Reshaping a nanobody against a HemS/ChuX domain protein

The target was a haemin-degrading HemS/ChuX domain-containing protein from the TACK group, possibly just one domain of it: MLFDLLSDIVANDDVLLIVKNNGATSETRSNSLSIRQKEKWITIGDNDGPAHMHVNSEKIKSAEFVQEVKPERTSFSVQFFDDNKERVLAAFFTKMYDDSKKLIPARKNAYDELKQKFSSKIKF

The starting binder was a 115-residue nanobody: QVQLVESGGGLVQAGGSLRLSCAASGFTISRFSMYWYRQAPGKEREWVAAISSSGSNTEYADSVKGRFTISRDNAKNTVYLQMNSLKPEDTAVYYCYVVTTNDYWGQGTQVTVSA

Modelled complex:
């Protein structure tokens, strides 16, 4: 379920929820954000808070757990796609490494547990 | 200045309990995950426990699950580690750790568990 996946993601600290288009990128940190659903709309953050977003669950058709190897570190994300395979929303797990450039086990465990629970590729 | 100050360590016999405290200053812990690590003599520093900013999620290394409990009191800007059923292999310096824009470690507190 999309809502269950987003809820479990948002329960993790230091996840950047990213919405990007040609003109702007919005990044919202998950810490202390609420999440709820009414009909097709999933709302992340309080309407009266400093930031919130509305996710149209009918427009999200798939998700993937993505680990991308980079020169200094691996990025860890969950990416959400529409029926044209265009990315609608992404969740990037930040603060995955300590100051010795070692993965923080609690962070890696949290990402891996989500991937095990929901599978690395999901259709909705 | 960001500081983390651990206390509550000491000498205890196997099977005993200790409660460690980590008092934070220079920032408010309420929006940050907090971690306990430990380092035994001759070994690399290892992760012990983690707690989310709200306190709703906790994680533990397999070696301490069921014996240690991490908690936080955001009003006191303090994180705790309750250590029960202590074993000699728990002997280490225990460190509080946080990642804000930077990484911060406390000075450490020694825990020694005698047989």
């Amino acid at each position: 379920m999309l809502f269950d996946l987003l809820s479990d993601i948002v329960a993790n600290d230091d996840v950047l929820l990213i919405v990007k288009n040609n003109g702007a990128t919005s990044e919202t940190r998950s810490n202390s954000l609420s999440i709820r659903q009414k009909e097709k709309w999933i709302t992340i953050g309080d309407n009266d808070g400093p930031a919130h977003m509305h996710v149209n669950s009918e427009k999200i058709k798939s998700a993937e757990f993505v680990q991308e190897v980079k020169p200094e570190r691996t990025s860890f994300s969950v990416q959400f796609f529409d029926d044209n395979k265009e990315r609608v929303l992404a969740a990037f797990f930040t603060k995955m490494y300590d100051d010795s450039k070692k993965l923080i086990p609690a962070r890696k465990n949290a990402y891996d547990e989500l991937k095990q629970k929901f599978s690395s590729k999901i259709k909705f | 200045q960001v500081q983390l100050v651990e206390s509550g360590g000491g000498l205890v016999q196997a099977g005993g309990s200790l409660r460690l405290s980590c008092a934070a200053s220079g920032f408010t812990i309420s929006r940050f995950s907090m971690y306990w690590y430990r380092q035994a003599p001759g070994k690399e520093r290892e992760w012990v426990a983690a707690i989310s900013s709200s306190g709703s999620n906790t994680e533990y290394a397999d070696s301490v699950k069921g014996r240690f409990t991490i908690s936080r009191d955001n009003a006191k800007n303090t994180v705790y580690l309750q250590m029960n059923s202590l074993k000699p292999e728990d002997t280490a310096v225990y460190y509080c750790y946080v990642v804000t824009t930077n990484d911060y470690w406390g000075q450490g507190t020694q825990v020694t568990v005698s047989a």

The site combined target loop residues (N12 to D14, N31, S32, K95, Y97 to D99, K102 and I104) with helical ones (A11, P105 to R107, N109, A110 and E113). It offered several acidic side chains, a few basic ones and a nonpolar stretch from I104 to A106. Residues are numbered sequentially along each chain, without an antibody numbering scheme. All structures and outcomes here are computed predictions, and none was checked by experiment.

Round 1 tried R31D in the binder's CDR1, where the arginine's backbone hydrogen-bonded to target N31. The variant was far inferior to the starting design by the score. It had no reliable predicted pose. A backbone bond needs no particular side chain, so the trouble may have been the negative charge brought to an already acidic site.

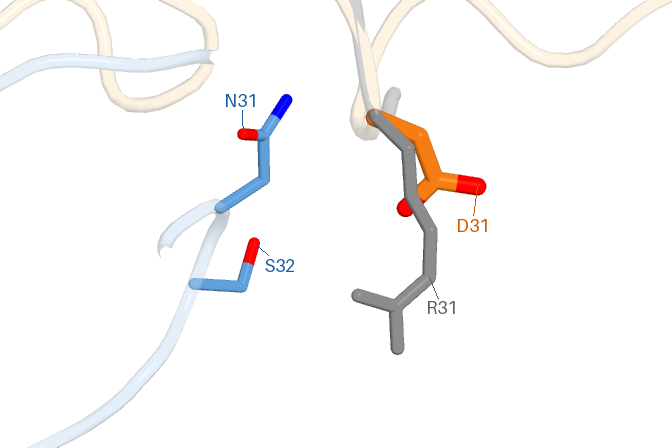
R31D near target N31 and S32, with the old side chain in gray, the new one in orange and target residues in blue. In every panel, a dashed line is a polar contact in that particular model; the text counts only contacts that most of the models share.

Round 2 made the swap S33L, removing a CDR1 serine that hydrogen-bonded to target D13. By the score, the result was far inferior. The model could not place this binder with confidence. Leucine is bulkier than serine and has no hydroxyl to offer a carboxylate, and either difference could have mattered.

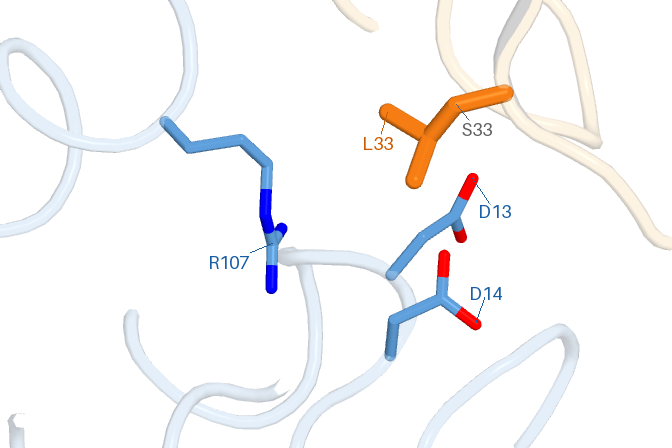
S33L overlaid on the earlier design's pose, with target D13, D14 and R107.

In round 3, D103R reversed a charge in CDR3. The aspartate had rested against target D99 and hydrogen-bonded to its backbone, putting two negative charges close together. The swap proved far inferior. Arginine lay against target D98 and D99 and bonded to the backbone of target Y97, but formed no salt bridge. Perhaps it was too long for the space, though the contacts do not clearly explain the drop.

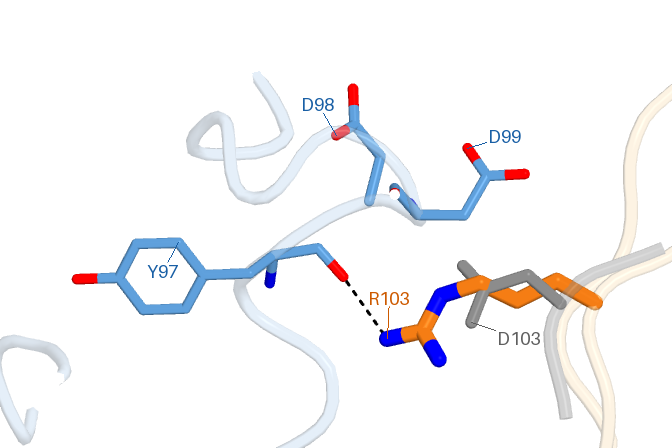
D103R with target Y97, D98 and D99.

Round 4 tested Y97R at a binder tyrosine that leaned on target D98. This design also came out far inferior by the score. No dependable pose emerged. Although arginine might seem a natural partner for aspartate, the flat aromatic ring probably supplied a fit that a flexible, charged chain could not.

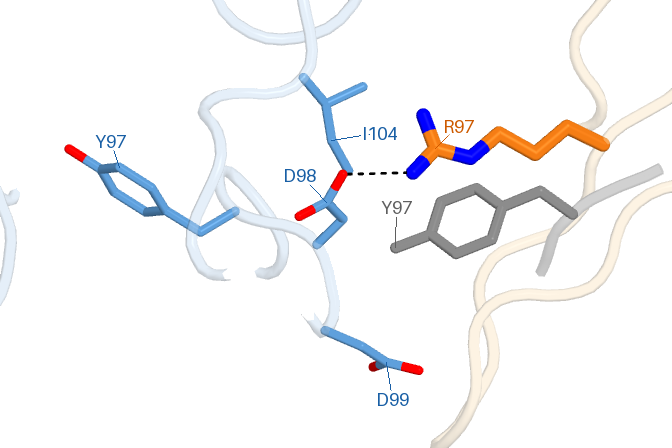
Binder swap Y97R with target Y97, D98, D99 and I104.

Round 5 returned to the serine bonded to target D13, this time with S33G. The score marked it as far inferior. Glycine reached D13 through its backbone, but the side-chain bond was gone. Since a smaller residue had fared as poorly as a larger one, the serine hydroxyl itself seemed to matter.

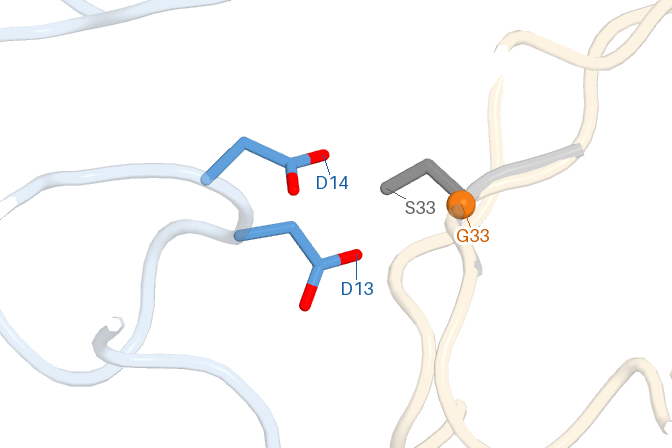
S33G with target D13 and D14.

Round 6 combined T28S+D103S. Binder T28 had no stable contact with the target, while D103 was the aspartate beside target D99. The pair was superior by the score and became the best design so far. S28 stayed clear of the target, and S103 still nestled against D99, without the backbone bond or the like-charge pairing. Easing that repulsion without arginine's bulk is a plausible reason, but neither swap was tested alone.

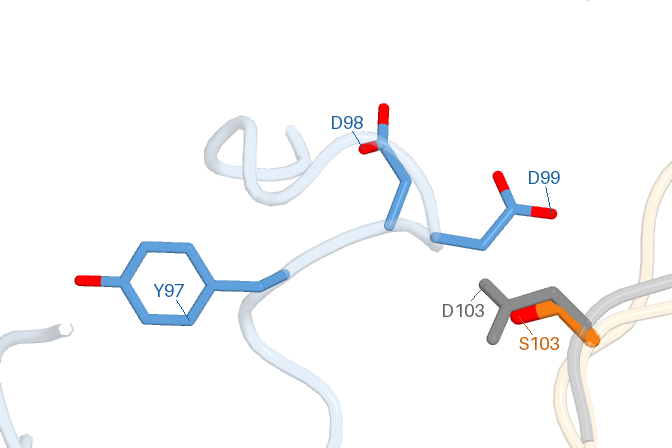
D103S with target Y97, D98 and D99.

Round 7 applied R31T+F32Y to that new design. Binder R31 had its backbone bond to target N31, and F32 only grazed target D13, N31 and K95. The score was essentially level, so neither swap was kept. T31 made backbone bonds to target R29 and N31, Y32 remained peripheral, and binder S33 lost a backbone bond it had been making to D13. Those changes may have offset each other, and a positive charge at binder position 31 appeared dispensable.

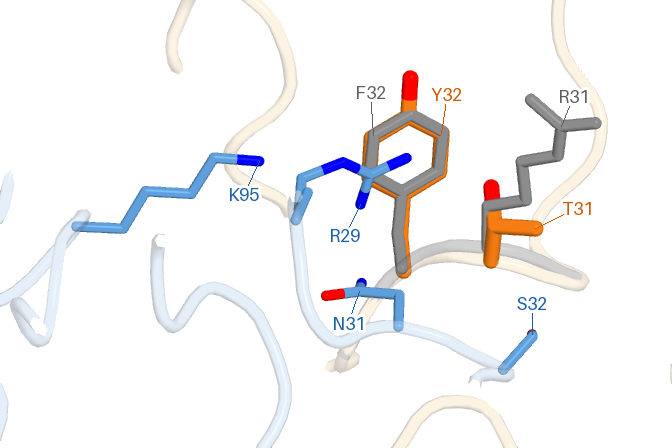
R31T+F32Y with target R29, N31, S32 and K95.

Round 8 moved to CDR2 with N57L, replacing an asparagine that hydrogen-bonded to the backbone of target A11. This variant was superior, and it took over as the best design so far. Leucine settled against target A11 and N12, while binder E59 lost a contact with target A106. Covering the alanine and its neighbor with a nonpolar side chain was apparently worth more than a hydrogen bond that water could also supply.

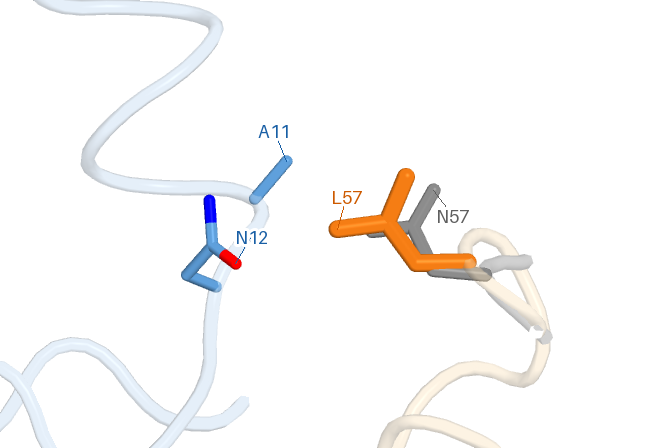
N57L with target A11 and N12.

Round 9 took F32Y on its own, at the phenylalanine that brushed target D13, N31 and K95. The score hardly moved, and phenylalanine stayed. Tyrosine made only glancing contact with D13 and K95, suggesting that its added hydroxyl found nothing useful to do.

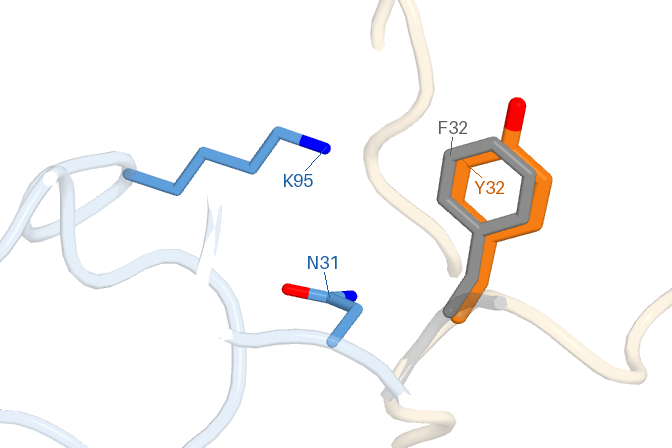
F32Y with target N31 and K95.

Round 10 paired R31D+L57N, changing the arginine whose backbone held target N31 and the leucine lying on target A11 and N12. Together they were inferior to the best design so far. D31 kept the backbone bond, and N57 regained its bond to A11 in place of the leucine's packing. Both changes had looked unfavorable in earlier comparisons, so either could have contributed.

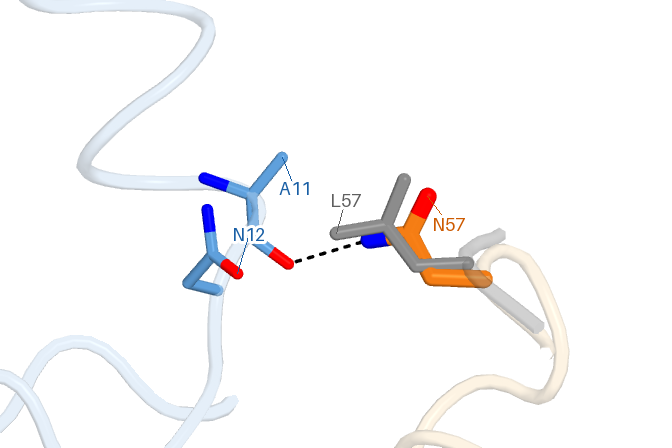
L57N with target A11 and N12.

Round 11 made R31D alone, again at the backbone contact with target N31, leaving binder L57 in place. It was inferior by the score. Unlike in round 1, the binder kept a pose, and the bond to N31 survived. As threonine had been tolerated alongside F32Y, the cost probably came more from adding an acid than from losing arginine.

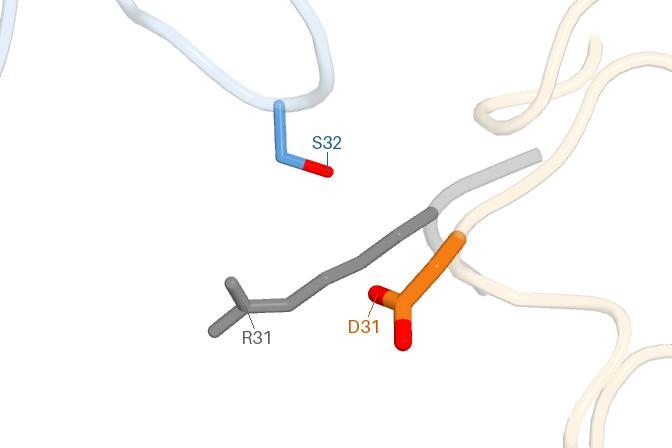
R31D with target S32.

Round 12 tried V99I in CDR3, where valine lay against target K95 and bonded to it through the backbone. The score found this superior, making it the best design so far. Isoleucine preserved both interactions. Elsewhere, binder E59 recovered its contact with target A106, and binder Y97 gained a hydrogen bond to the backbone of target D99. The extra carbon may have filled space beside the lysine's nonpolar stem and seated the binder more snugly.

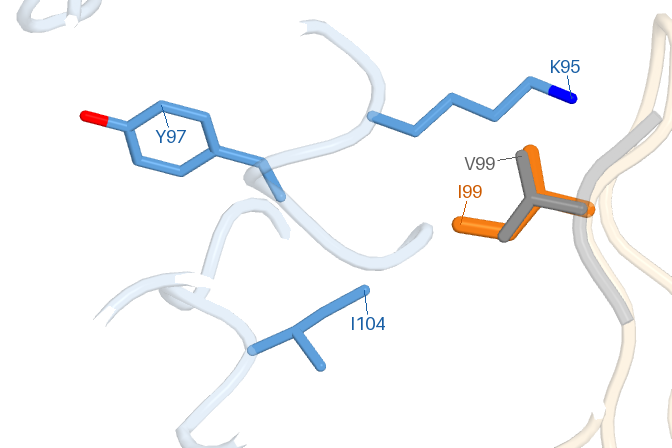
V99I with target K95, Y97 and I104.

Round 13 introduced S33Y, at a serine that now held target D13 through both backbone and side chain. An inferior design resulted. Tyrosine pressed against target D13 and R107 but made neither hydrogen bond, and binder L57 lost touch with target A11. A hydroxyl at the end of a large ring was presumably too far out to do serine's job.

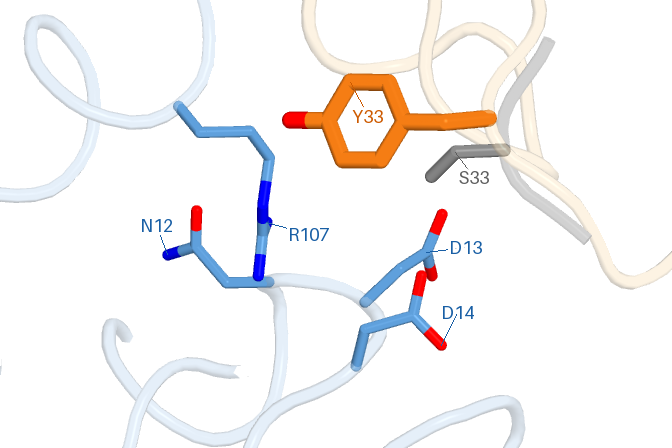
S33Y with target N12, D13, D14 and R107.

Round 14 combined S56L+Y97F. Binder S56 only skimmed target A11, while binder Y97 rested on target D98 and bonded to the backbone of D99. By the score it was roughly a tie, and the pair was not carried forward. L56 found no lasting contact. F97 gave up the hydrogen bond but lay against target D98 and I104, and binder E59 slipped off A106. Set beside the arginine result, this suggested that the ring mattered more than its hydroxyl.

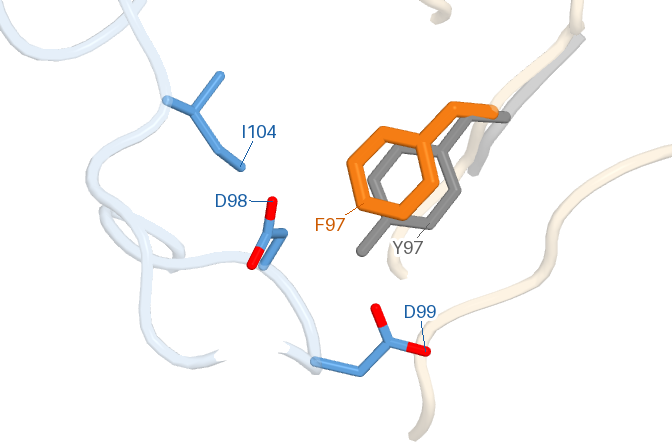
Binder swap Y97F with target D98, D99 and I104.

Round 15 tested Y35S+I99V. The binder's Y35 sat against target I104, and I99 had its packing and backbone bond with target K95. This combination was far inferior by the score. The prediction yielded no trustworthy pose. Valine had supported one in earlier designs, which made the loss of the tyrosine the likelier cause.

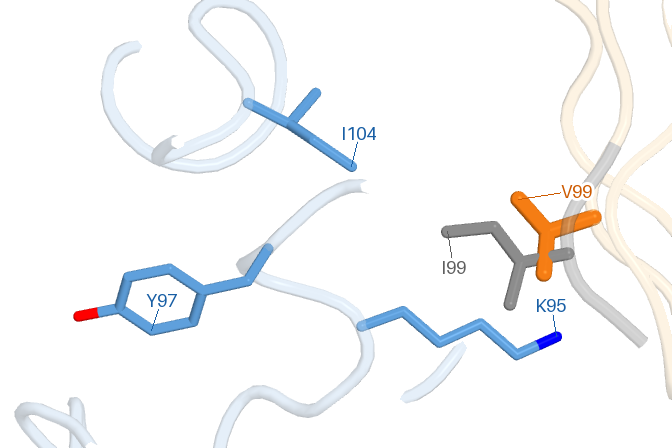
I99V with target K95, Y97 and I104.

Round 16 used Y35G alone, stripping away the side chain that covered target I104. It, too, was far inferior. The binder's placement was again uncertain, even with I99 retained. Both small replacements pointed to a need for a large side chain here, probably to bury I104, though the ring might also support the nanobody's own structure.

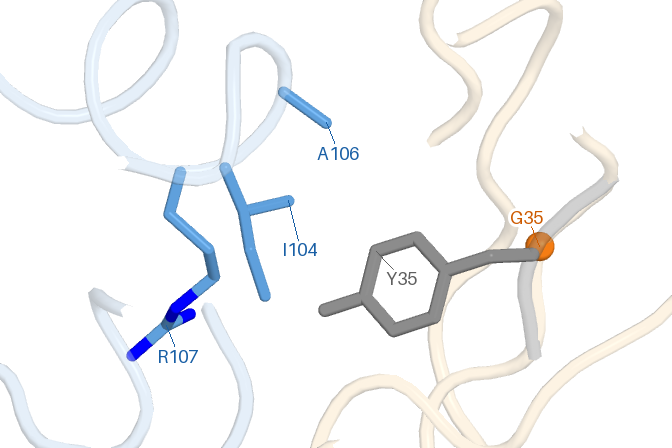
Y35G overlaid on the earlier design's pose, with target I104, A106 and R107.

The best design overall came from round 12 and carried T28S+N57L+V99I+D103S. It was far superior to the start by the score, and its interface was predicted with confidence.

Its sequence was: QVQLVESGGGLVQAGGSLRLSCAASGFSISRFSMYWYRQAPGKEREWVAAISSSGSLTEYADSVKGRFTISRDNAKNTVYLQMNSLKPEDTAVYYCYVITTNSYWGQGTQVTVSA

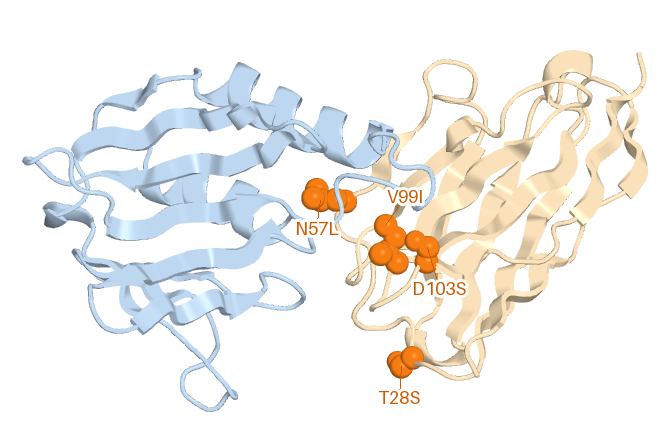
The final complex, with the target in pale blue, the binder in pale orange and side chains that differ from the start as orange spheres.

For this target, the predictions favored a binder with a small hydrogen-bonding serine at 33 facing target D13, a tyrosine at 35 over target I104 and an aromatic ring at 97 against target D98. They preferred nonpolar packing at two further binder positions: leucine at 57 on target A11 and N12, and isoleucine at 99 on target K95. A small, neutral serine at 103 appeared to suit target D99, although it was only tested together with T28S.

Other modelled contacts came from binder residues that were never varied, so their importance remained untested. E44 formed a salt bridge with target K102, W47 covered P105 and A106, S53 bonded to D13, and W105 bonded to D99. Binder E59 touched A106 but sat near the like-charged target E113.

The predictions argued against an acid at binder position 31, glycine or bulky residues at 33, shrinking 35, and arginine at 97 or 103. Despite the target's many acidic residues, they favored close fit and well-placed hydrogen bonds over simply adding positive charge.